The target was 1,4-dihydroxy-2-naphthoyl-CoA hydrolase from Arsenophonus.

Target sequence: MIWQRPYTLEEINSWSKNSILSHLGIVMLSISDDTIEATMPVDQRTMQPFGLLHGGASVVLAESLGSIAGYLCTQGEQKVVGTEINASHIRPVSSGKVRGVCSAIHLGRRQQVWSIKIFDEQLKLSCICRLTTAII

Starting nanobody, numbered sequentially rather than by an antibody scheme: QLQLVESGGGLVQAGGSLRLSCTASGSIDLVGWFRQGPGKEREFVASITVDGSHTYYVDSVKGRFTISRDNAKNTLYLQMNSLKSEDTAVYYCAAYEAGTADTAQHWGKGTRVTVSS

Computed backbone of the complex, before any changes:
């Protein structure tokens, strides 16, 4: 168990109200002892002009997953901020939903590194992201 | 490296049942079952969320197959009921390794399921 804060999925999703997460339809769907998973629709909210999932929308999903996971790994008044994200876009998605799965690469005192993999509904990898966060 | 080992395949009559298991050597991000029938391409069968709360199935197995997981044992299951001859295949589990930037999907060696009419 890597989470240092109490949580429910309902509470976590309430944090996204009136944010880019809610505007894009991002929902935190599943959480295990060390991993958090979300969905994001592939529709007019998240598509690029040619009808494929926008690469930037995938990055928003990855940043959101990594920032929430990072926060859950802190205590008290600590906060996390993203300092670097990279993304490799591997496979287009044109409909349905994508699933993003976030797991820890490194959990330090002042820095965290997160892996976010984004999949279509048939488990084909669409995007791989790495997010670095600082604990402040 | 992540290792996946399937078990539980065998010969069964149409209408029968089998339960497949897949044990992982470490933590896995996303897991699913795939199958490859004679002369066919490998196809998606089922997947499950990291906490087991949500499941996904190809249409041809909905209502007959149930995927589940036991995270304490790093084990994935596929309960197959009402088996049909078209379910004859080698069944594979597949996963991505947790906590890495590795994009390789890891596969087991497969377990053979033969459904006789």
């Amino acid at each position: 168990m890597i989470w240092q804060r109490p949580y429910t999925l309902e509470e976590i999703n309430s944090w996204s109200k009136n944010s880019i997460l809610s505007h894009l339809g991002i929902v935190m769907l599943s959480i295990s002892d060390d991993t958090i998973e979300a969905t994001m629709p592939v529709d007019q909210r998240t598509m690029q002009p040619f009808g494929l999932l926008h690469g930037g929308a995938s990055v928003v999903l990855a940043e959101s997953l990594g920032s929430i996971a990072g926060y859950l790994c802190t205590q008290g008044e600590q906060k996390v901020v993203g300092t670097e994200i990279n993304a490799s876009h591997i496979r287009p998605v044109s409909s349905g939903k994508v699933r993003g799965v976030c797991s820890a690469i490194h959990l330090g005192r002042r820095q965290q590194v997160w892996s976010i993999k984004i999949f279509d509904e048939q488990l084909k990898l669409s995007c791989i992201c790495r997010l670095t966060t600082a604990i402040i | 490296q992540l290792q996946l080992v399937e078990s539980g395949g065998g010969l069964v009559q149409a209408g029968g049942s089998l339960r497949l298991s897949c044990t992982a050597s470490g933590s896995i991000d996303l897991v699913g079952w795939f199958r490859q029938g004679p002369g066919k391409e490998r196809e998606f069968v089922a997947s499950i969320t990291v906490d087991g709360s949500h499941t996904y199935y190809v249409d041809s197995v909905k209502g007959r197959f149930t995927i589940s997981r036991d995270n304490a044992k790093n084990t994935l299951y596929l309960q197959m009921n009402s088996l049909k001859s078209e379910d004859t295949a080698v069944y594979y589990c597949a996963a991505y390794e947790a906590g890495t930037a590795d994009t390789a999907q890891h596969w087991g060696k497969g377990t053979r399921v033969t459904v006789s009419s």

All structures and binding outcomes described here were computational predictions, and none was measured experimentally.

In step 1, the binder edit D29V was predicted to strengthen binding. The aspartate had touched target V101, hydrogen-bonded to target S103 and formed a salt bridge with target K117. Valine kept only the V101 contact, while binder D102 gained a backbone hydrogen bond to target K117 and binder T103 reached target I90. A small nonpolar side chain may have suited its valine neighbour better than a charge, which is costly to remove from water. This variant became the incumbent.

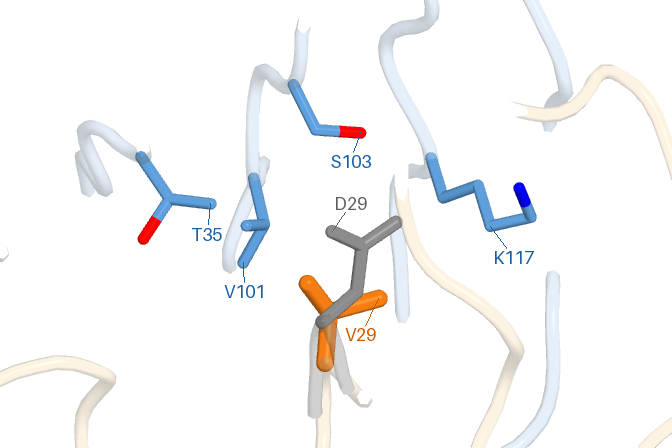
D29V, with the old side chain in gray, the new one in orange, and target T35, V101, S103 and K117 in blue. Only one of the repeated predictions is pictured each time, with dashes for its possible hydrogen bonds; the description keeps to bonds found in a majority of the models.

Step 2 combined I28T and A101L, and predicted binding strengthened. Binder position 28 made no lasting contact with either side chain. At position 101, alanine had only grazed target I105, K117 and I128, whereas leucine lay against target I105, S115, I128 and R130. Better coverage of this partly hydrophobic strand surface was the likelier explanation, although neither edit was tested alone. Both were carried forward.

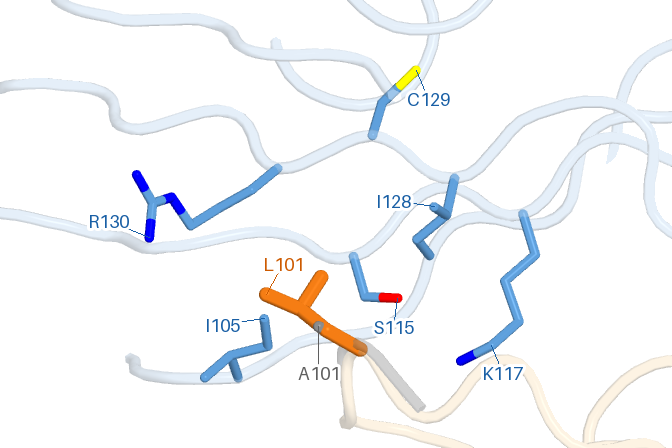
A101L among target I105, S115, K117, I128 and R130.

In step 3, L30A with H54S was predicted to weaken binding greatly. Binder L30 had rested on target F119 and L123, but alanine held neither, and binder V29 also left target V101. Serine at position 54 preserved the histidine's contact with target L29. The lost nonpolar packing may have accounted for the decline, but it could not be assigned to one edit. The incumbent was retained.

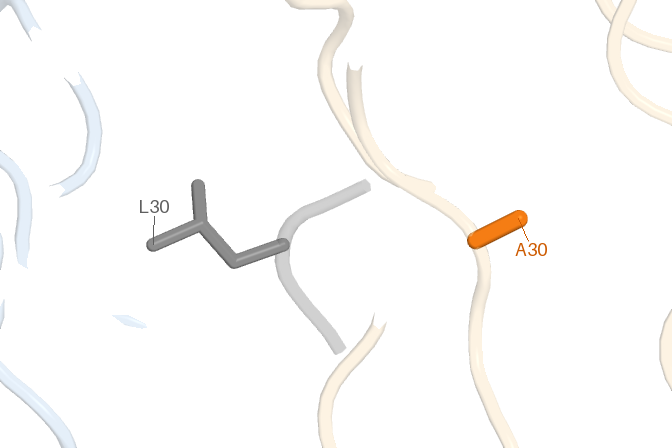
L30A, with the previous binder superimposed on the new pose and no target residue near enough to draw.

Step 4 introduced L30A, T100D and Q105F, which together sharply weakened predicted binding. Binder D100 formed a salt bridge with target K117 in place of threonine's backbone hydrogen bond to it. Binder F105 packed against target F119 and L123, where glutamine had only brushed L123. These additions apparently did not offset the losses: A30 had no stable partner, V29 came off target V101, and D51 came off target I31. The edits were discarded.

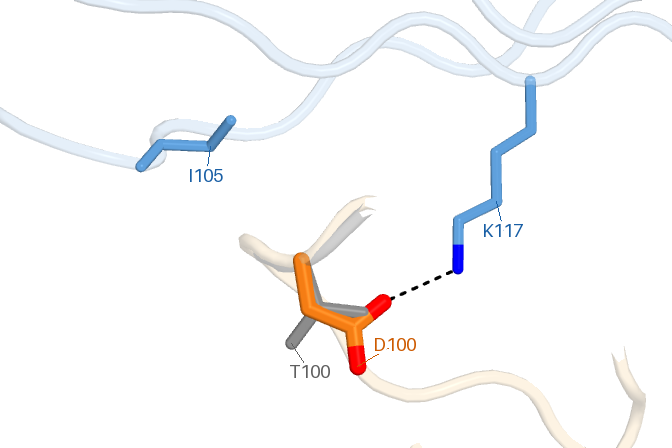
T100D beside target I105 and K117.

H54N, in step 5, left predicted binding essentially unchanged. Asparagine touched target L29 as histidine had, suggesting that this contact did not require a ring. The incumbent kept H54.

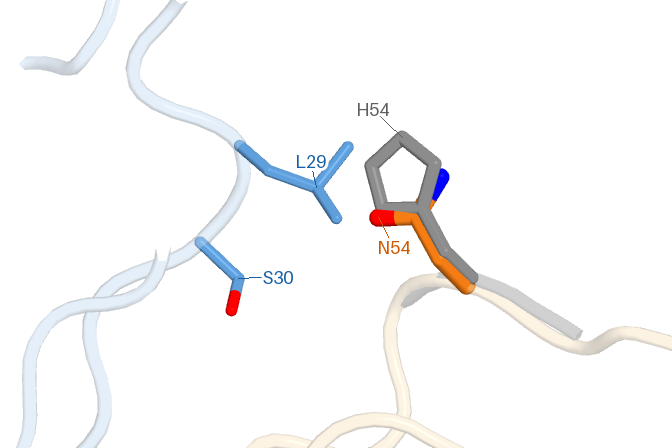
H54N next to target L29 and S30.

In step 6, Y96S was predicted to weaken binding severely. The tyrosine had lain against target K117, F119 and L125 and hydrogen-bonded to the backbone of target L123 and L125. With serine, the binder could not be placed reliably, so its contacts were unknown. Serine was presumably too short to replace either the ring's packing or its polar bonds to the target loop. Y96 was retained.

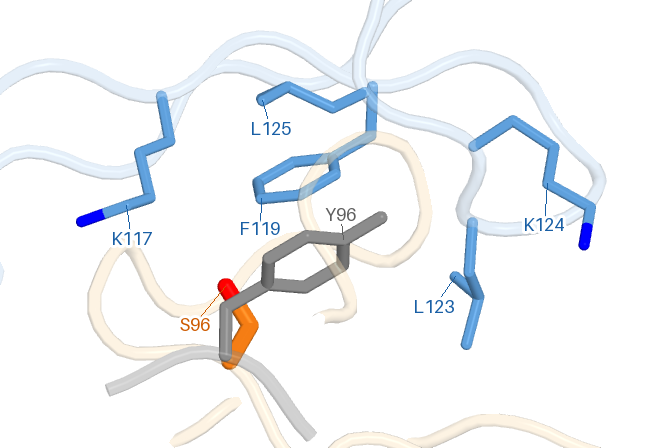
Y96S, overlaid on the earlier design's pose, with target K117, F119, L123, K124 and L125.

Step 7 brought together L30M, D51W and Y96W, and binding was predicted to weaken. Methionine kept leucine's contacts with target F119 and L123 and added target E37, R99 and V101. Both tryptophans, however, engaged less of the target than the residues they replaced. W51 retained target S32 but lost S30 and I31, including the hydrogen bond to the I31 backbone. W96 touched target F119 and L123 without the tyrosine's bonds to the loop backbone. The missing hydrogen bonds may have outweighed the added packing, and the incumbent stood.

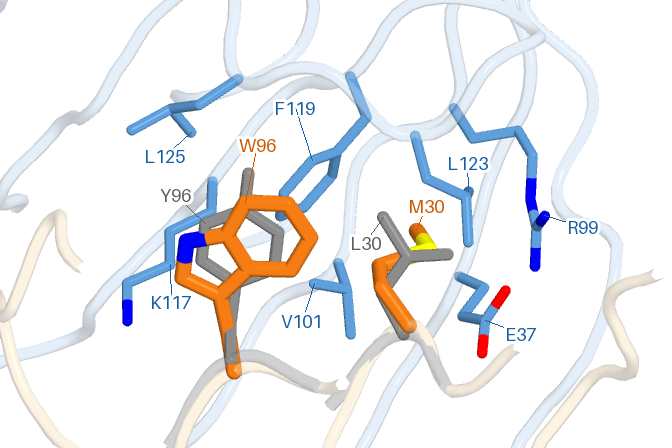
Y96W and L30M with target E37, R99, V101, F119, L123 and L125.

In step 8, the combination of S27N, L30A and A104K was predicted to strengthen binding. N27 came marginally within reach of target D34, where serine had no regular partner, and binder position 104 had no stable contact before or after. Unlike in steps 3 and 4, A30 stayed against target F119 and V29 stayed on target V101. Binder V50 regained target T35, lost in step 2, while Y56 left target R99. Alanine was thus tolerated at position 30 in this setting, but the contacts did not clearly explain the gain. All three edits entered the incumbent.

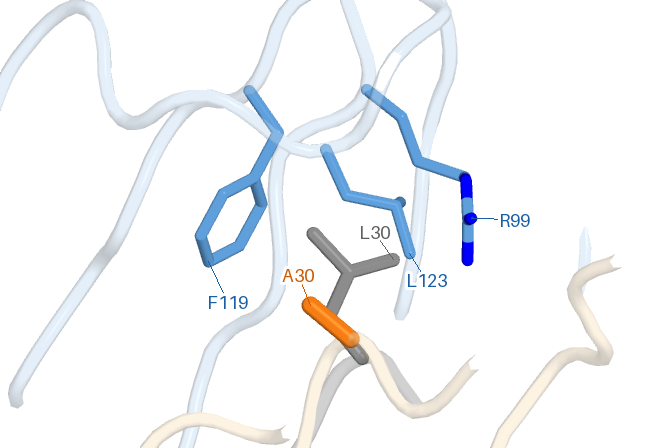
L30A near target R99, F119 and L123.

Step 9 tested A98D, with no appreciable effect on predicted binding. Alanine had skimmed target S103. Aspartate hydrogen-bonded to it but also sat near the negative charge of target D34, so attraction and repulsion may have cancelled. The edit was not adopted.

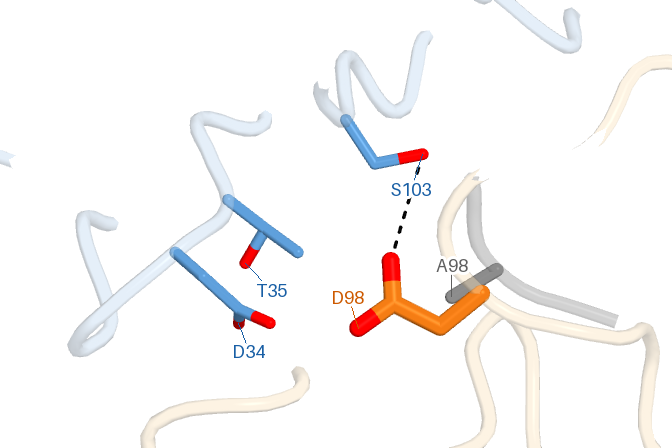
A98D with target D34, T35 and S103.

V29I and E97V, made together in step 10, were predicted to weaken binding substantially. Isoleucine lost valine's hold on target V101 and only grazed target T35. Binder A30 also left target F119, and Y96 lost its bond to the backbone of target L123. V97 kept glutamate's backbone hydrogen bond to target K117. A poorer fit of the larger residue at position 29 was plausible, though E97V could have contributed. Neither edit was kept.

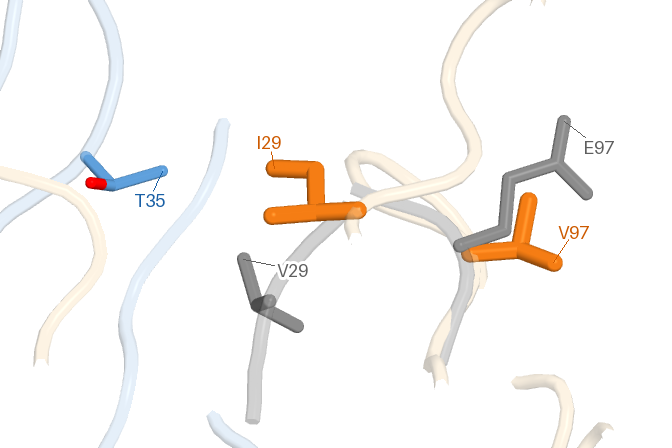
V29I and E97V with target T35, the previous binder superimposed on the new pose.

After N27S, A98S and D102S in step 11, predicted binding was about the same. Position 27 gave up its faint contact with target D34, and S98 remained as peripheral as alanine, just reaching target T35 and S103. S102 maintained the bond to target K117, consistent with an interaction made through the binder's main chain. The incumbent was unchanged.

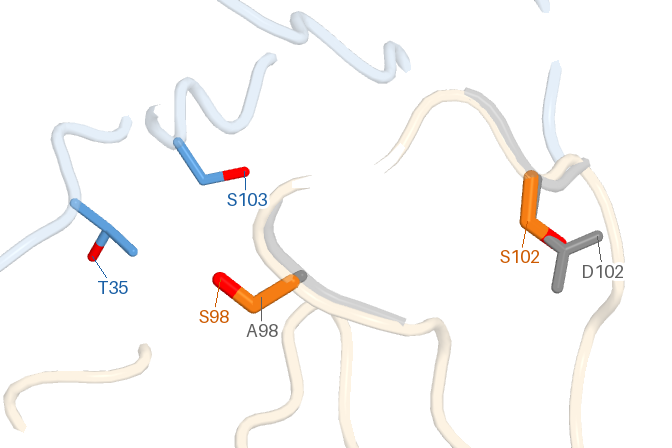
D102S and A98S, shown with target T35 and S103.

Step 12 paired S53F with G99R and was predicted to be neutral for binding. Phenylalanine found no stable partner where serine had lightly touched target L29 and S30. Arginine preserved glycine's backbone hydrogen bond to target S103 and added contact with target A104. Binder V50 gained contacts with target S30 and I31, while D51 and Y96 lost some packing, possibly an even exchange. The pair was set aside.

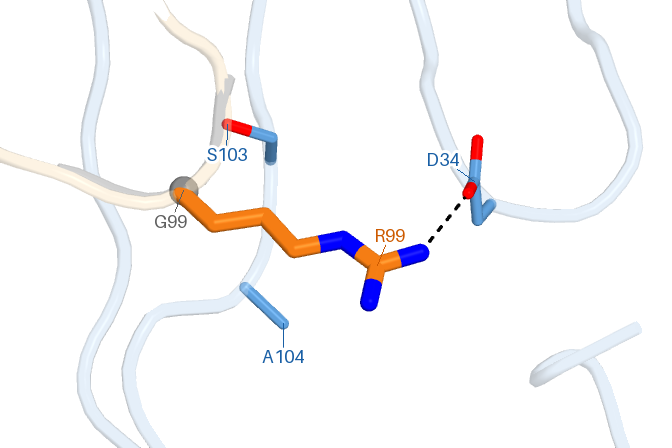
G99R alongside target D34, S103 and A104.

In step 13, Q105Y caused a large predicted weakening of binding. Glutamine had hydrogen-bonded to target K124. Tyrosine instead settled on target F119 and L123 and bonded to the L123 backbone. Meanwhile, binder V29, A30 and V50 lost target V101, F119 and T35, respectively. The ring may have competed with A30 for the same surface and shifted the neighbouring loop. Q105 remained in the incumbent.

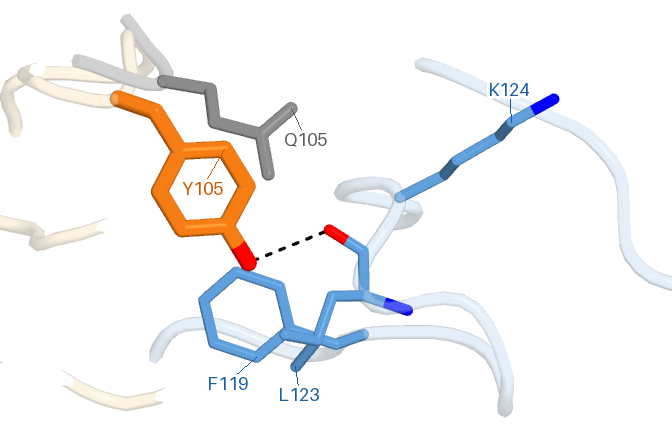
Q105Y with target F119, L123 and K124.

Step 14 comprised A30P, V31T and E97P, and predicted binding became far weaker. P30 lacked alanine's contact with target F119, while V29 lost target V101 and D51 lost its packing against target I31 and S32. Binder position 31 still skimmed target L123, and position 97 kept its backbone bond to target K117. Proline restricts the main chain, and either one could have distorted its loop. The variant was rejected.

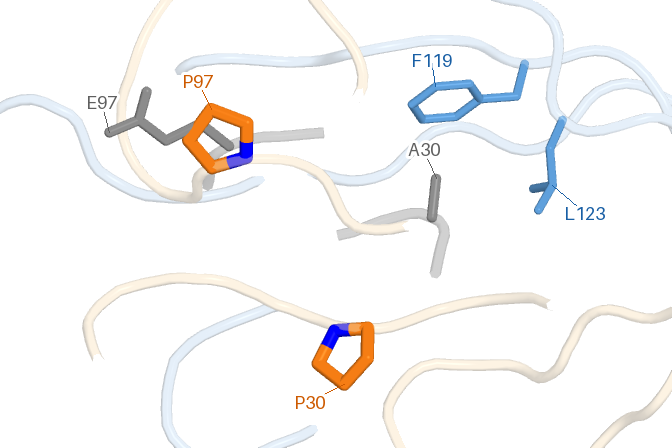
E97P and A30P, shown with target F119 and L123.

In step 15, I48F, A98L and D102G were predicted to weaken binding drastically. In the incumbent, I48 and A98 had only marginal contact with target R99 and S103, respectively, and the D102 backbone bonded to target K117. The variant had no dependable placement, so contacts could not explain the result. Added bulk and a more flexible loop were both possible causes. None of the edits was retained.

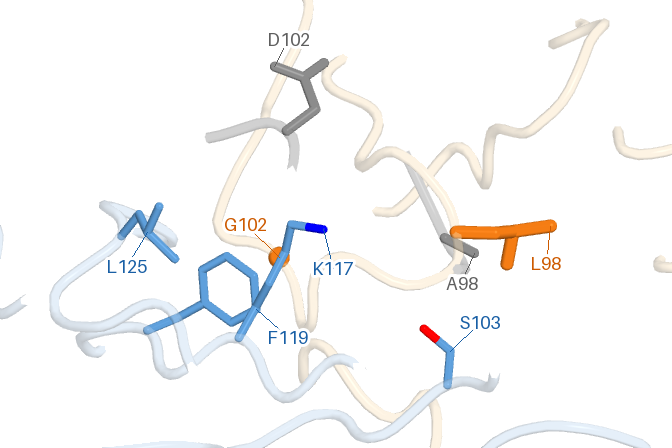
D102G and A98L, overlaid on the earlier design's pose, with target S103, K117, F119 and L125.

Step 16 combined N27S with A30P and greatly weakened predicted binding. Serine lost the slight contact with target D34, and proline again failed to hold target F119. Binder V29 left target V101, and Y96 lost its bond to the backbone of target L123, although Q105 gained one. Because N27S had been tolerated in step 11, proline was the more probable cause. The incumbent stayed in place.

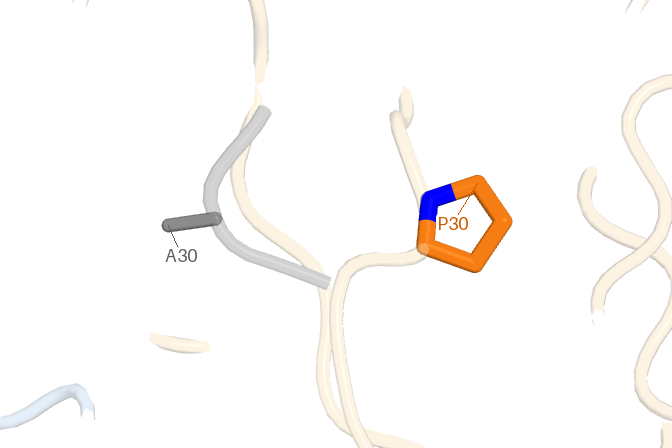
A30P, with the previous binder superimposed on the new pose and no target residue within drawing range.

With S53R and Y56L in step 17, predicted binding scarcely changed. Arginine lost serine's glancing contacts and formed no lasting ones. Leucine met target E121, whereas tyrosine had only brushed target L29 and R99. As in step 12, binder V50 gained contact with target S30 while D51 lost packing against target I31 and S32, apparently with little net effect. These edits were not carried forward.

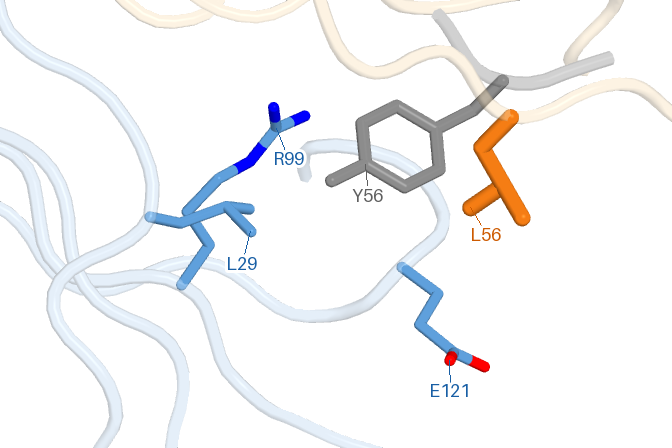
Y56L near target L29, R99 and E121.

The best design overall was the incumbent from step 8, which carried S27N, I28T, D29V, L30A, A101L and A104K. It was predicted to bind far more strongly than the starting nanobody, and its interface was modelled with confidence.

Final sequence: QLQLVESGGGLVQAGGSLRLSCTASGNTVAVGWFRQGPGKEREFVASITVDGSHTYYVDSVKGRFTISRDNAKNTLYLQMNSLKSEDTAVYYCAAYEAGTLDTKQHWGKGTRVTVSS

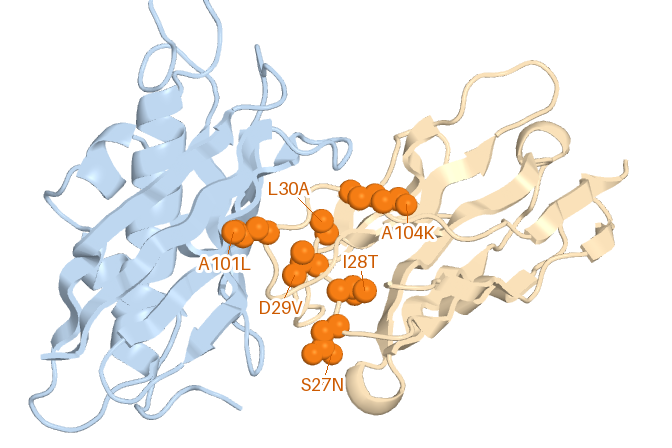
The whole final complex, with the target in pale blue, the binder in pale orange and the side chains that differ from the start as orange spheres.

Against this target, the predictions favored nonpolar side chains fitted to the strand surface and an aromatic anchor at the adjoining loop. Binder position 96 was best served by tyrosine, which combined packing against target K117, F119 and L125 with hydrogen bonds to the loop backbone. Valine was preferred at position 29, against target V101. Leucine at position 101, spanning target I105, S115, I128 and R130, was probably beneficial as well. Aspartate at position 51 and glutamine at position 105 supplied polar contacts in the best design, and the unedited F34 and F44 covered target L123. Binder positions 97, 99, 100 and 102 bonded to the target strands through their backbones, and changes at 53, 54, 56 and 99 could be accommodated.

The most consistent sign of a large predicted weakening was the joint loss of the contacts from binder position 29 to target V101 and from binder position 30 to target F119. Leucine or alanine could serve at position 30, but alanine did so only when both contacts survived. The predictions disfavored serine at 96 and tyrosine at 105 and, on the less direct evidence of combined edits, proline at 30, isoleucine at 29, phenylalanine at 105, and tryptophan at 51 or 96.